User: The target is the cyanobacterial cell division protein SepF: MAMVLNESTDRVRIKIMRPKSIAEASQCISAVREGITVVLGLGGMNPDEAQRIVDFVAGGVLALDGHRSRISEEVVLFAPILAKINLVSTETKEAA

The starting binder is a nanobody: EVQLVESGGGLVQAGGSLRLSCVASGITLINNILAWYRQPPGNERDWVATIVYDDALYADSVKGRFTVSRDNAKNTLYLQMNSLEPEDTATYYCWDLRYNIWGQGTLVTVSS

Co-folded model of the target and the binder:
Amino acid sequence: MAMVLNESTDRVRIKIMRPKSIAEASQCISAVREGITVVLGLGGMNPDEAQRIVDFVAGGVLALDGHRSRISEEVVLFAPILAKINLVSTETKEAA
Amino acid sequence: EVQLVESGGGLVQAGGSLRLSCVASGITLINNILAWYRQPPGNERDWVATIVYDDALYADSVKGRFTVSRDNAKNTLYLQMNSLEPEDTATYYCWDLRYNIWGQGTLVTVSS
């Protein structure tokens, strides 16, 4: 289990978490509730088990109005509602 | 201007090592999600590693052989590649998630 201690030296907090079970995955949801952006690592895991963990975390994060972005087949980002992360779009433009 | 510039690629024999660098300008890399990707010849870009602070995730194909790190004072991301194999041949790119920008890439060729 990857435990992330709450070191708050900066106001933007990002953590890698590596849940191996649904019980550990609930900790990922709790972290997003507390305002932490979670980089979820699923490497080395049975694909069906990994998908169940991702779906569980995504459901909880959706209920928090958070954001989900897939970085790779093994890595998914979950961010709180207030994290203004431009992860999925190349269409963001500033007016000149 | 925000830029990422990779360097350190080259030709190396199988079993050898290389260290790639990615230098950022116009931004600081502190508190960013940073990644390495690679594009083998004729193939799509594949994820290699991601780093947040001092913690990292690796693709299974490179785990135990590659190490990502960064030097905040030099605003530089590193990829140490050991036990290189011909299938590691690719152009390696660094990526900064916050700005959604890529470097221009550095070619690594591993000969048998």
């Amino acid at each position: 289990m990857a435990m992330v201690l709450n070191e708050s030296t900066d106001r933007v907090r990002i953590k890698i978490m590596r849940p191996k079970s649904i019980a550990e995955a609930s900790q990922c949801i709790s972290a997003v509730r507390e305002g932490i952006t979670v980089v979820l690592g699923l490497g080395g895991m049975n694909p069906d088990e990994a998908q169940r963990i991702v779906d569980f975390v995504a459901g909880g994060v959706l209920a928090l109005d958070g954001h989900r972005s897939r970085i790779s087949e093994e890595v998914v980002l979950f961010a709180p509602i207030l994290a203004k992360i431009n992860l999925v779009s190349t269409e963001t433009k500033e007016a000149a | 201007e925000v830029q990422l510039v990779e360097s350190g690629g080259g030709l190396v024999q199988a079993g050898g090592s290389l260290r790639l660098s990615c230098v950022a300008s116009g931004i600081t890399l502190i508190n960013n999600i940073l990644a390495w990707y690679r594009q083998p010849p004729g193939n799509e870009r594949d994820w290699v590693a991601t780093i947040v602070y001092d913690d990292a995730l690796y693709a299974d194909s490179v785990k135990g052989r590659f190490t990502v790190s960064r030097d905040n004072a030099k605003n530089t991301l590193y990829l140490q590649m050991n036990s290189l194999e011909p299938e590691d041949t690719a152009t390696y790119y660094c990526w900064d998630l916050r700005y959604n920008i890529w470097g221009q890439g550095t070619l690594v060729t591993v000969s048998s």

Where does it sit?

Advisor: On a largely hydrophobic patch of the target's strands. The binder's CDR2 lies against target I14, I16 and R18, its CDR1 reaches D10 and V39, its CDR3 touches I71 and L87, and its framework meets the stretch from I71 to V75. Numbering is sequential along each chain, not by an antibody scheme. Every structure and change in binding here is computed, not measured.

User: Is predicted binding preserved, improved or reduced following Y53R+L57I+L97N?

Advisor: Sharply reduced. Binder Y53 hydrogen-bonds to the backbone of target V12, L57 nestles among target I16, R18, G41 and V75, and L97 rests on target I71 and L87. The candidate has no reliable pose. Making a hydrophobic contact polar could be costly, but no single mutation can be blamed.

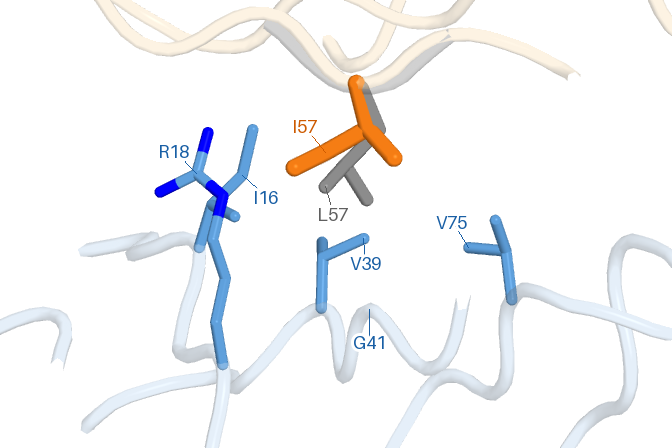
L57I, overlaid on the earlier pose, near target I16, R18 and V75, with the old side chain gray, the new one orange and target residues blue. Each close-up shows one of several predicted models, with close polar atoms joined by dashes; the text follows the consensus of the predictions, so the two can differ.

User: Would V52F alone be expected to make binding worse or better?

Advisor: Much worse. The small V52 in the binder's CDR2 fits against target I14 and I16, and with phenylalanine the complex cannot be placed with confidence. Both are hydrophobic, so the ring probably has the wrong size or shape.

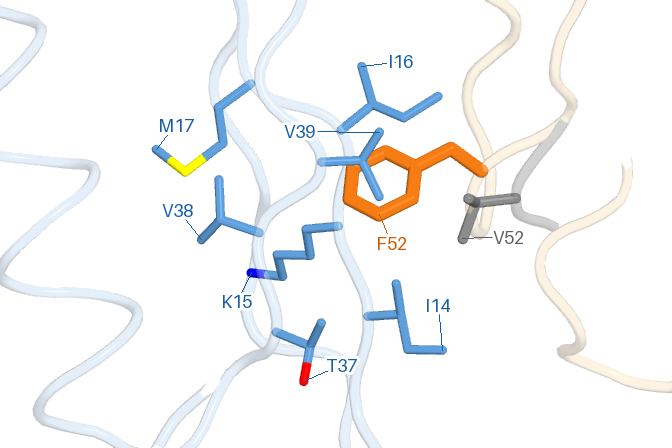
V52F, overlaid on the earlier pose, near target I14, I16 and V39.

User: Does N31K+T50Y+A59H weaken or strengthen modelled binding?

Advisor: It weakens it greatly. Binder N31 touches target D10, T50 has no lasting contact, and A59 only grazes target E74. All three side chains grow and no dependable pose emerges, so crowding is possible, though the contacts don't settle it.

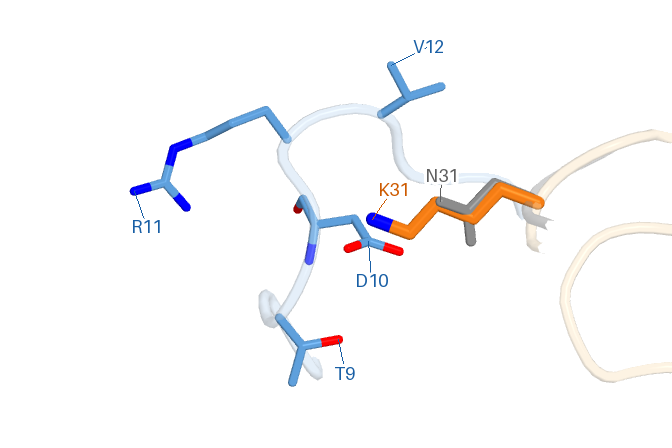
N31K, overlaid on the earlier pose, near target D10 and R11.

User: Characterise the predicted effect of L97M.

Advisor: Favourable: binding improves. In CDR3, the leucine's contacts with target I71 and L87 give way to methionine against target L77. Binder W47 also gains packing on target I71, and binder D60 on target E74. A flexible, unbranched hydrophobic chain may let the framework settle closer. This becomes the best design so far, and each candidate builds on whichever design holds that place.

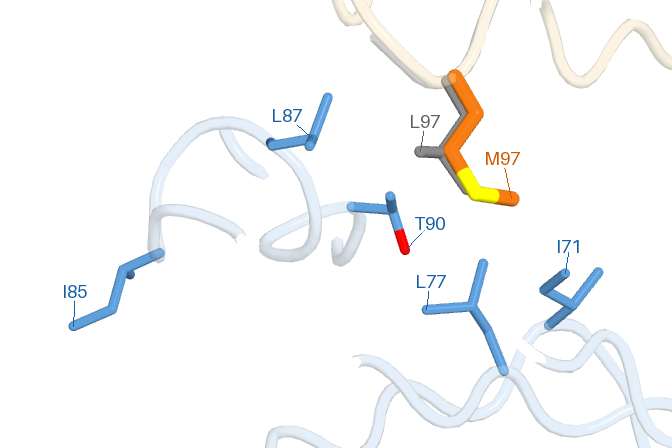
L97M near target I71, L77 and L87.

User: Would you expect Y53W to loosen the binder's hold?

Advisor: No, the predicted hold is about the same. The tyrosine lies against target R11 and hydrogen-bonds to the V12 backbone, whereas tryptophan only brushes target V12 and I14 in a shifted pose. The contacts don't explain why that costs so little. Y53 stays.

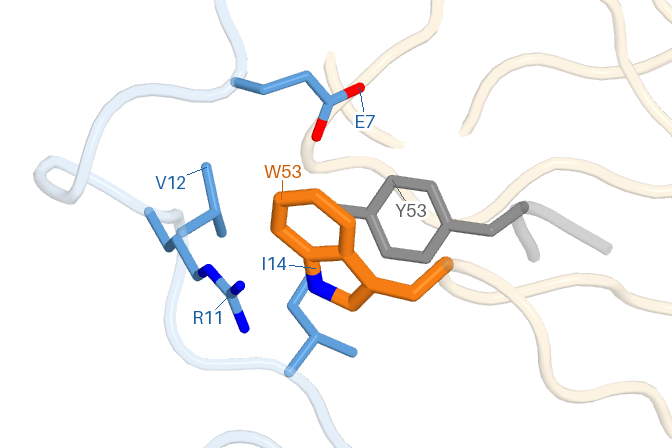
Y53W near target R11, V12 and I14.

User: Rate N31L+V52F+L57F as positive, negative or null for predicted affinity.

Advisor: Strongly negative, most likely. Binder N31 now rests on target R11, while V52 and L57 flank target I16. No convincing pose remains. V52F does as much damage alone, so this says little about the other two mutations.

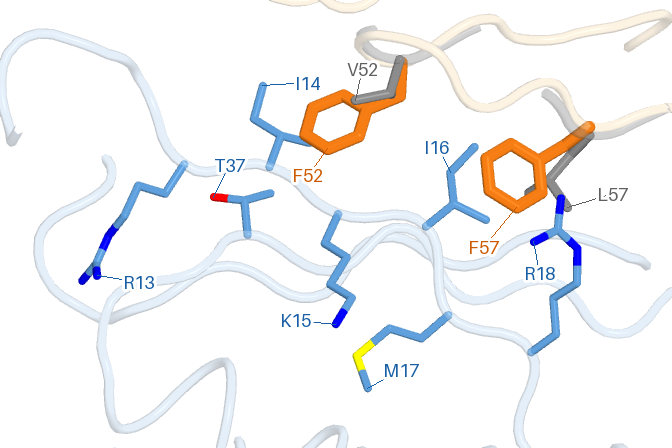
V52F+L57F, overlaid on the earlier pose, near target I14, I16 and R18.

User: Is computed binding preserved, improved or reduced following D55Y?

Advisor: Greatly reduced. Binder D55 sits against target I16 and forms a salt bridge with target R18. With the bulky, neutral tyrosine, the pose becomes uncertain, which suggests that the charge pair, the small size or both matter here.

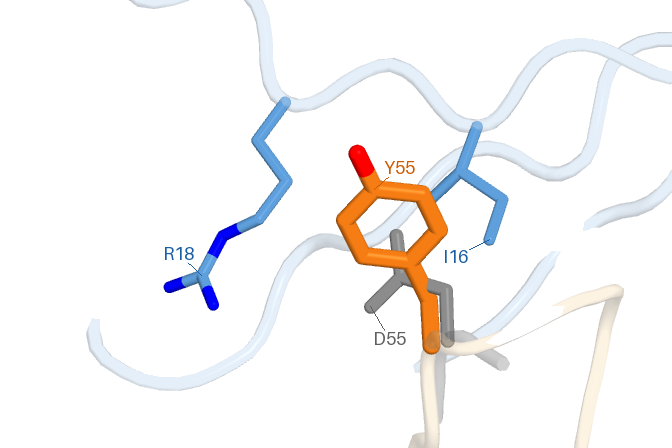
D55Y near target I16 and R18.

User: Hypothetically, would N32E+T50L+Y58Q make the binder worse or better?

Advisor: Much better, by prediction. Binder L50 reaches target I16 and V39, where threonine had no steady partner. Binder E32 gives up a faint contact with target I14, and Q58 skims target E74 as the tyrosine did. The pose shifts, and binder I33 loses target V39. Leucine suits those hydrophobic neighbours, but the gain belongs to the set, and all three mutations are carried forward.

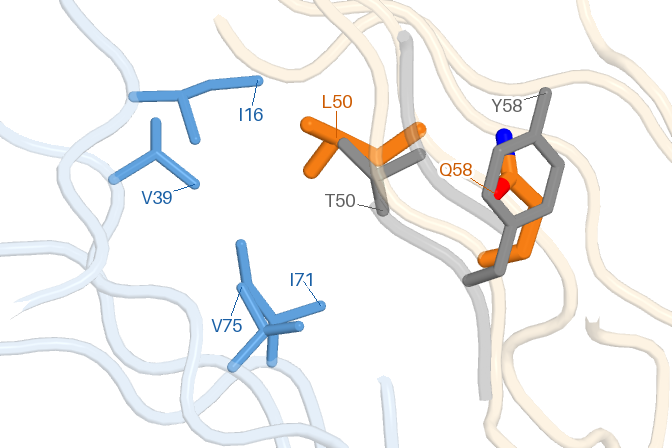
T50L+Y58Q near target I16, V39, I71 and V75.

User: Does Y53W+D55W+A56W weaken or strengthen predicted binding?

Advisor: It weakens it severely, leaving no trustworthy pose. Beforehand, binder Y53 leans on target I14, D55 pairs with target R18, and the A56 backbone hydrogen-bonds to that same arginine. Three tryptophans may overcrowd CDR2, and the salt bridge is again removed.

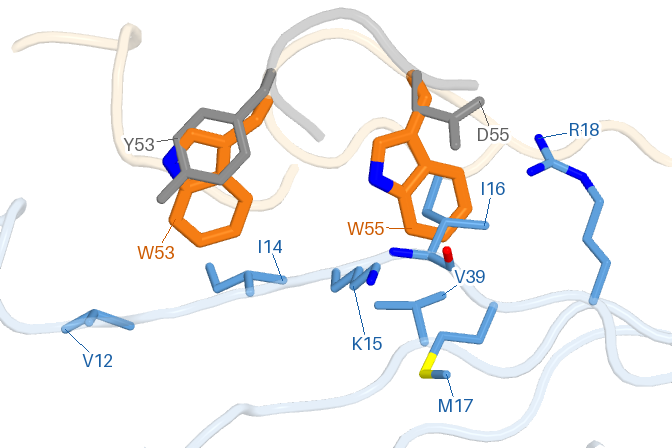
D55W+Y53W, overlaid on the earlier pose, near target I14, I16 and R18.

User: Characterise the modelled effect of A56S+W95G+Y99W.

Advisor: Favourable: binding improves. Binder W99 lies against target K84 and makes a backbone hydrogen bond to target N86, where tyrosine had no lasting contact. S56 keeps the backbone bond to target R18, and binder position 95 has no steady contact before or after. As the pose shifts, binder R98 pairs backbone to backbone with target N86, and binder I33 picks up target V39 and L77, while M97 leaves L77. Engaging this target loop plausibly helps, though no mutation is isolated. All three join the best design so far.

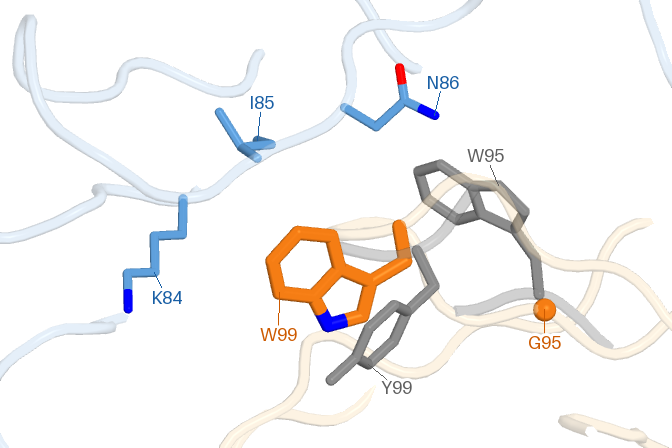
Y99W+W95G near target K84, I85 and N86, with the old binder overlaid on the new pose.

User: Would you expect L57D to loosen the hold?

Advisor: Yes, it loosens in the prediction. The aspartate gains a salt bridge with target R18 but gives up the leucine's packing on target I16, R18, G41 and V75. A charge pair seems a poor exchange for covering that mostly nonpolar spot, so L57 stays.

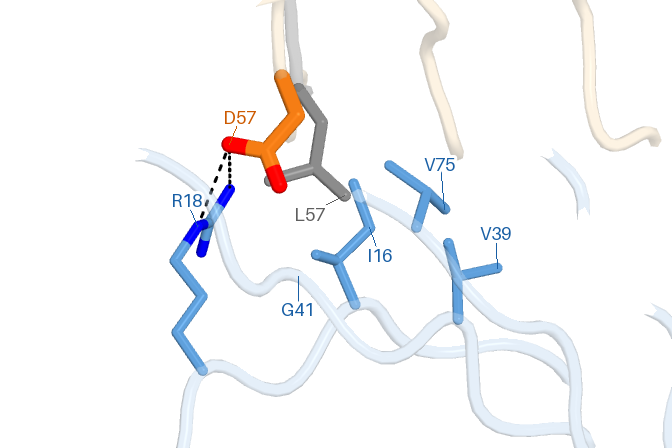
L57D near target I16, R18, G41 and V75.

User: Rate L50Y for predicted affinity.

Advisor: Strongly negative, most likely. The leucine sits on target I16 and V39. The tyrosine ends up in a different pose altogether, against target F56, G59 and G60, with hydrogen bonds to the F56 and G60 backbones. The ring probably doesn't fit the original site, in keeping with the earlier candidate containing T50Y.

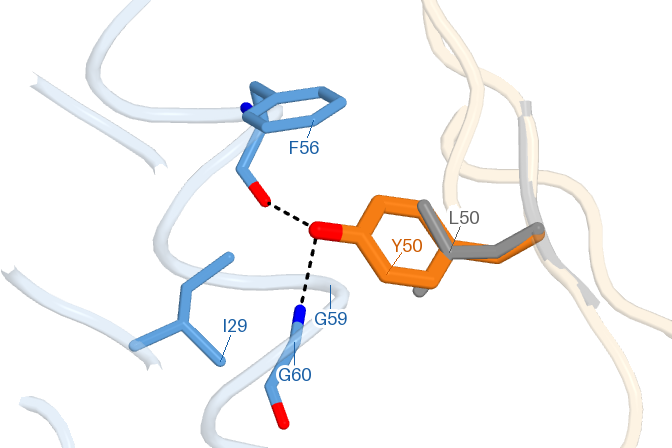
L50Y near target F56, G59 and G60, with the old binder overlaid on the new pose.

User: Is modelled binding preserved, improved or reduced following R98K?

Advisor: Roughly preserved. Lysine trades the arginine's hydrogen bond to the target K84 backbone for packing on target I85. The backbone pairing with target N86 survives, as does the positive charge, which may be why little changes. R98 is retained.

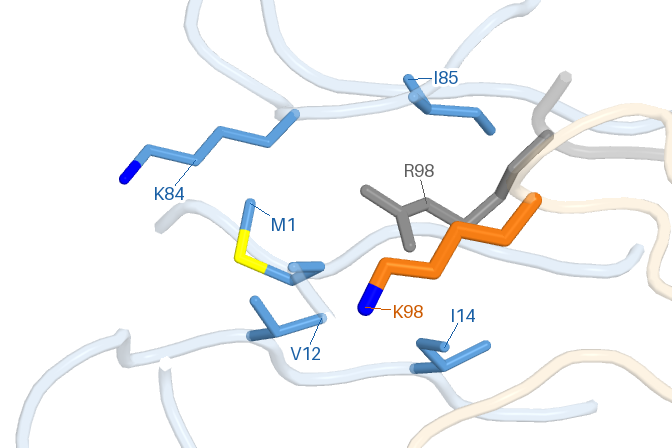
R98K near target K84 and I85.

User: Would E32Y+Y53F+N100S be predicted to make binding worse or better?

Advisor: Worse. Without its hydroxyl, binder F53 keeps contact with target R11 but loses the hydrogen bonds to the D10 and R11 backbones and the packing on I14. Binder S100 lets go of target N86 and V88, and Y32 loses a marginal touch on target I14. The pose shifts, pulling binder I33 off target V39 and L77 and breaking binder R98's pairing with N86. The losses are too scattered to pin on one mutation, and none is kept.

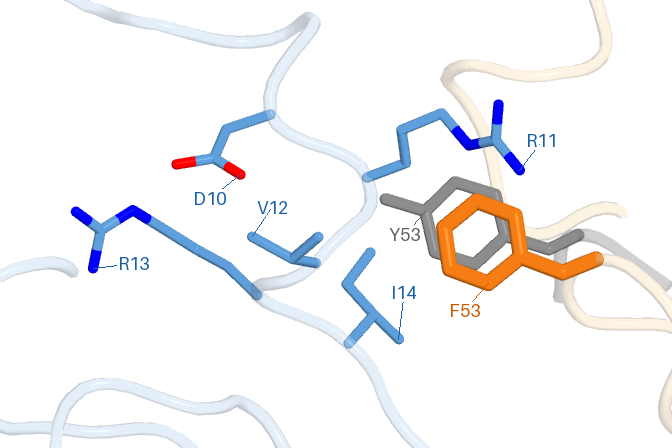
Y53F near target D10, R11 and I14.

User: Does V52M weaken or strengthen computed binding?

Advisor: It weakens it greatly. The valine's fit against target I14 and I16 gives way to no credible pose. Since flexible methionine fares as badly as phenylalanine, the space probably needs a compact side chain.

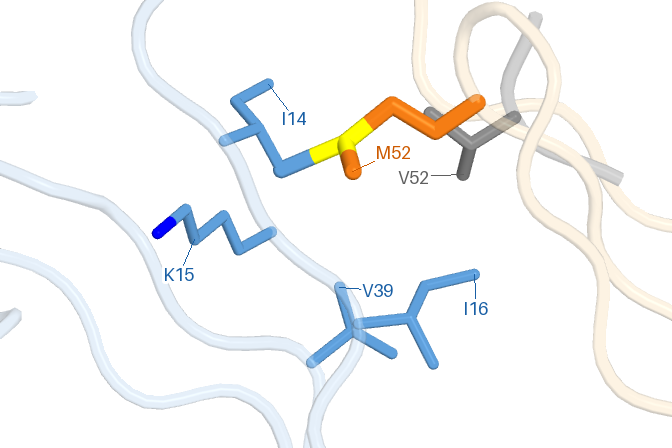
V52M near target I14, I16 and V39.

User: Characterise the predicted effect of N100M.

Advisor: Neutral: binding is essentially unaltered. Methionine keeps the asparagine's contact with target N86 but not V88. Binder W99 gains target I85 while M97 loses target I71, so the changes may cancel. N100 stays.

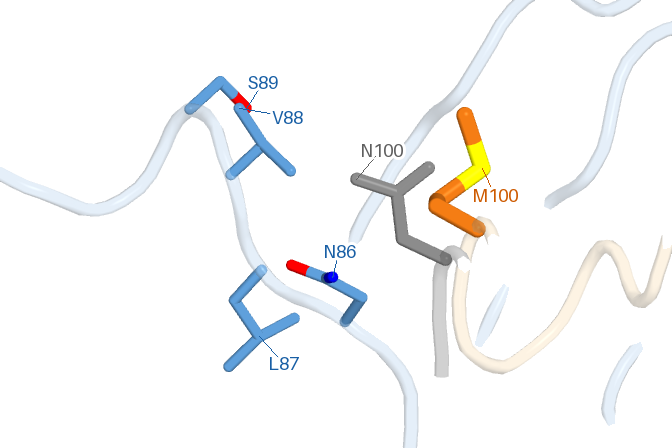
N100M near target N86 and V88.

User: Would you expect L50T to loosen the hold?

Advisor: No, the modelled hold is about unchanged. The leucine's packing on target I16 and V39 dwindles to a light touch on V39, binder W47 loses target S72, and binder L57 loses target V75. Those losses don't account for the steady outcome. L50 stays, but this reversal cautions against crediting T50L alone for the earlier large gain.

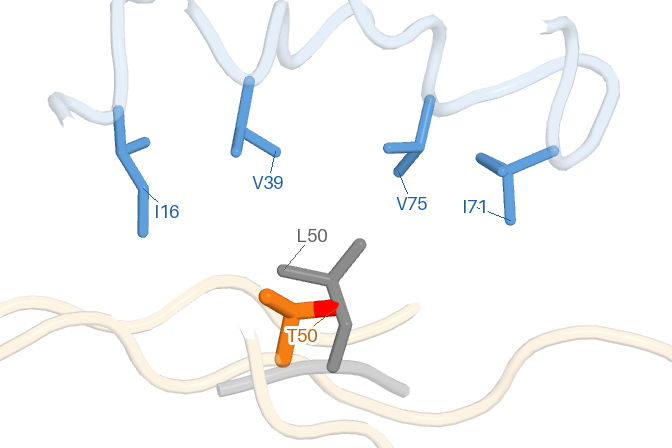
L50T near target I16, V39 and V75.

User: Rate N31H+I33F+D55T for predicted affinity.

Advisor: Strongly negative, most likely. Binder N31 only skims target D10, R11 and I14, but I33 sits among target I14, V39 and L77, and D55 holds target R18. The candidate finds no reliable pose. Crowding at position 33 or the missing salt bridge could be responsible.

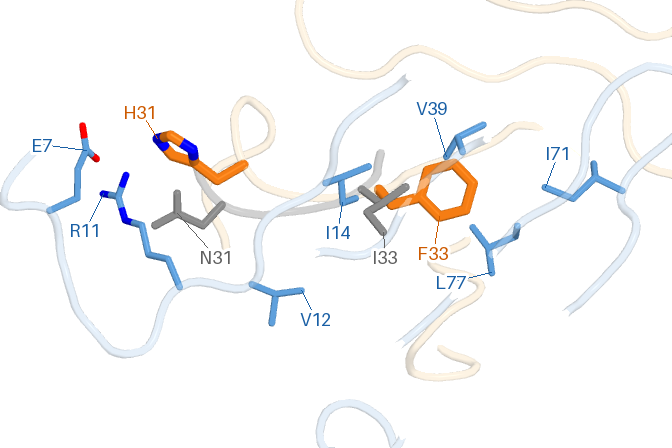
I33F+N31H near target R11, I14, V39 and L77.

User: Is predicted binding preserved, improved or reduced following I33M+V52P+S56R?

Advisor: Sharply reduced, with no pose that can be trusted. Binder I33 and V52 both pack around target I14, and the S56 backbone bonds to target R18. Proline could distort CDR2, arginine could repel R18, and methionine could fit less snugly than isoleucine, but these effects can't be separated.

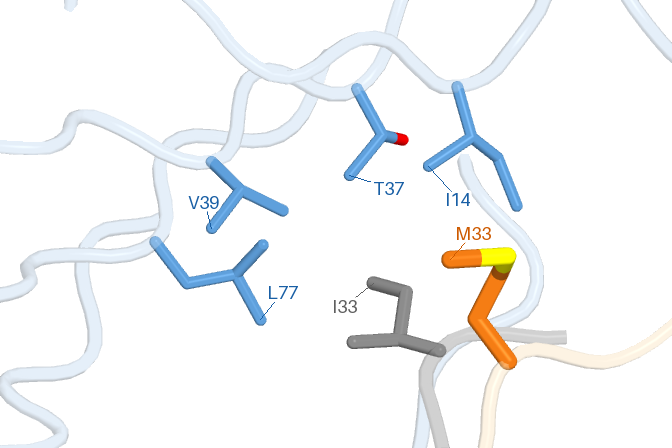
I33M, overlaid on the earlier pose, near target I14, V39 and L77.

User: Which design comes out best overall?

Advisor: The one carrying N32E+T50L+A56S+Y58Q+W95G+L97M+Y99W. It is predicted to bind far better than the starting nanobody, with a confidently modelled interface.

Its sequence is: EVQLVESGGGLVQAGGSLRLSCVASGITLINEILAWYRQPPGNERDWVALIVYDDSLQADSVKGRFTVSRDNAKNTLYLQMNSLEPEDTATYYCGDMRWNIWGQGTLVTVSS

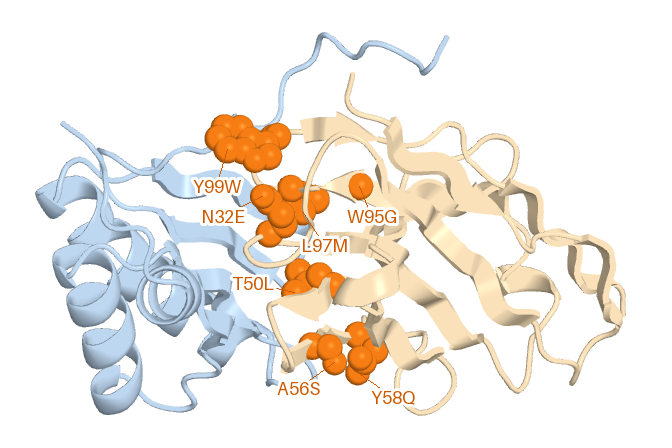
The whole final complex, with the target pale blue, the binder pale orange and side chains that differ from the start as orange spheres.

User: What does this target want from a binder?

Advisor: The predictions favour closely fitting aliphatic side chains over the target's hydrophobic strands: binder V52 on I14 and I16, L57 between I16 and V75, and I33 on I14, V39 and L77. Methionine does better than leucine at binder position 97, and position 50 accepts leucine or threonine. Framework W47 covers target I71, S72 and V75, and D60 bonds to the target G44 backbone, though neither is tested by mutation.

Around that core, the favoured design is more polar. Binder D55 and the S56 backbone hold target R18, and Y53 bonds to the target backbone at D10 and R11. Binder R98, W99 and N100 run along the target loop from K84 to V88, partly through backbone hydrogen bonds, and lysine at 98 or methionine at 100 serves about as well.

The predictions argue against larger side chains at binder position 52, tyrosine at 50 and aspartate at 57. They also discourage giving up D55, since every candidate without it fares far worse. Here, a side chain's fit appears to count for more than added hydrophobic bulk.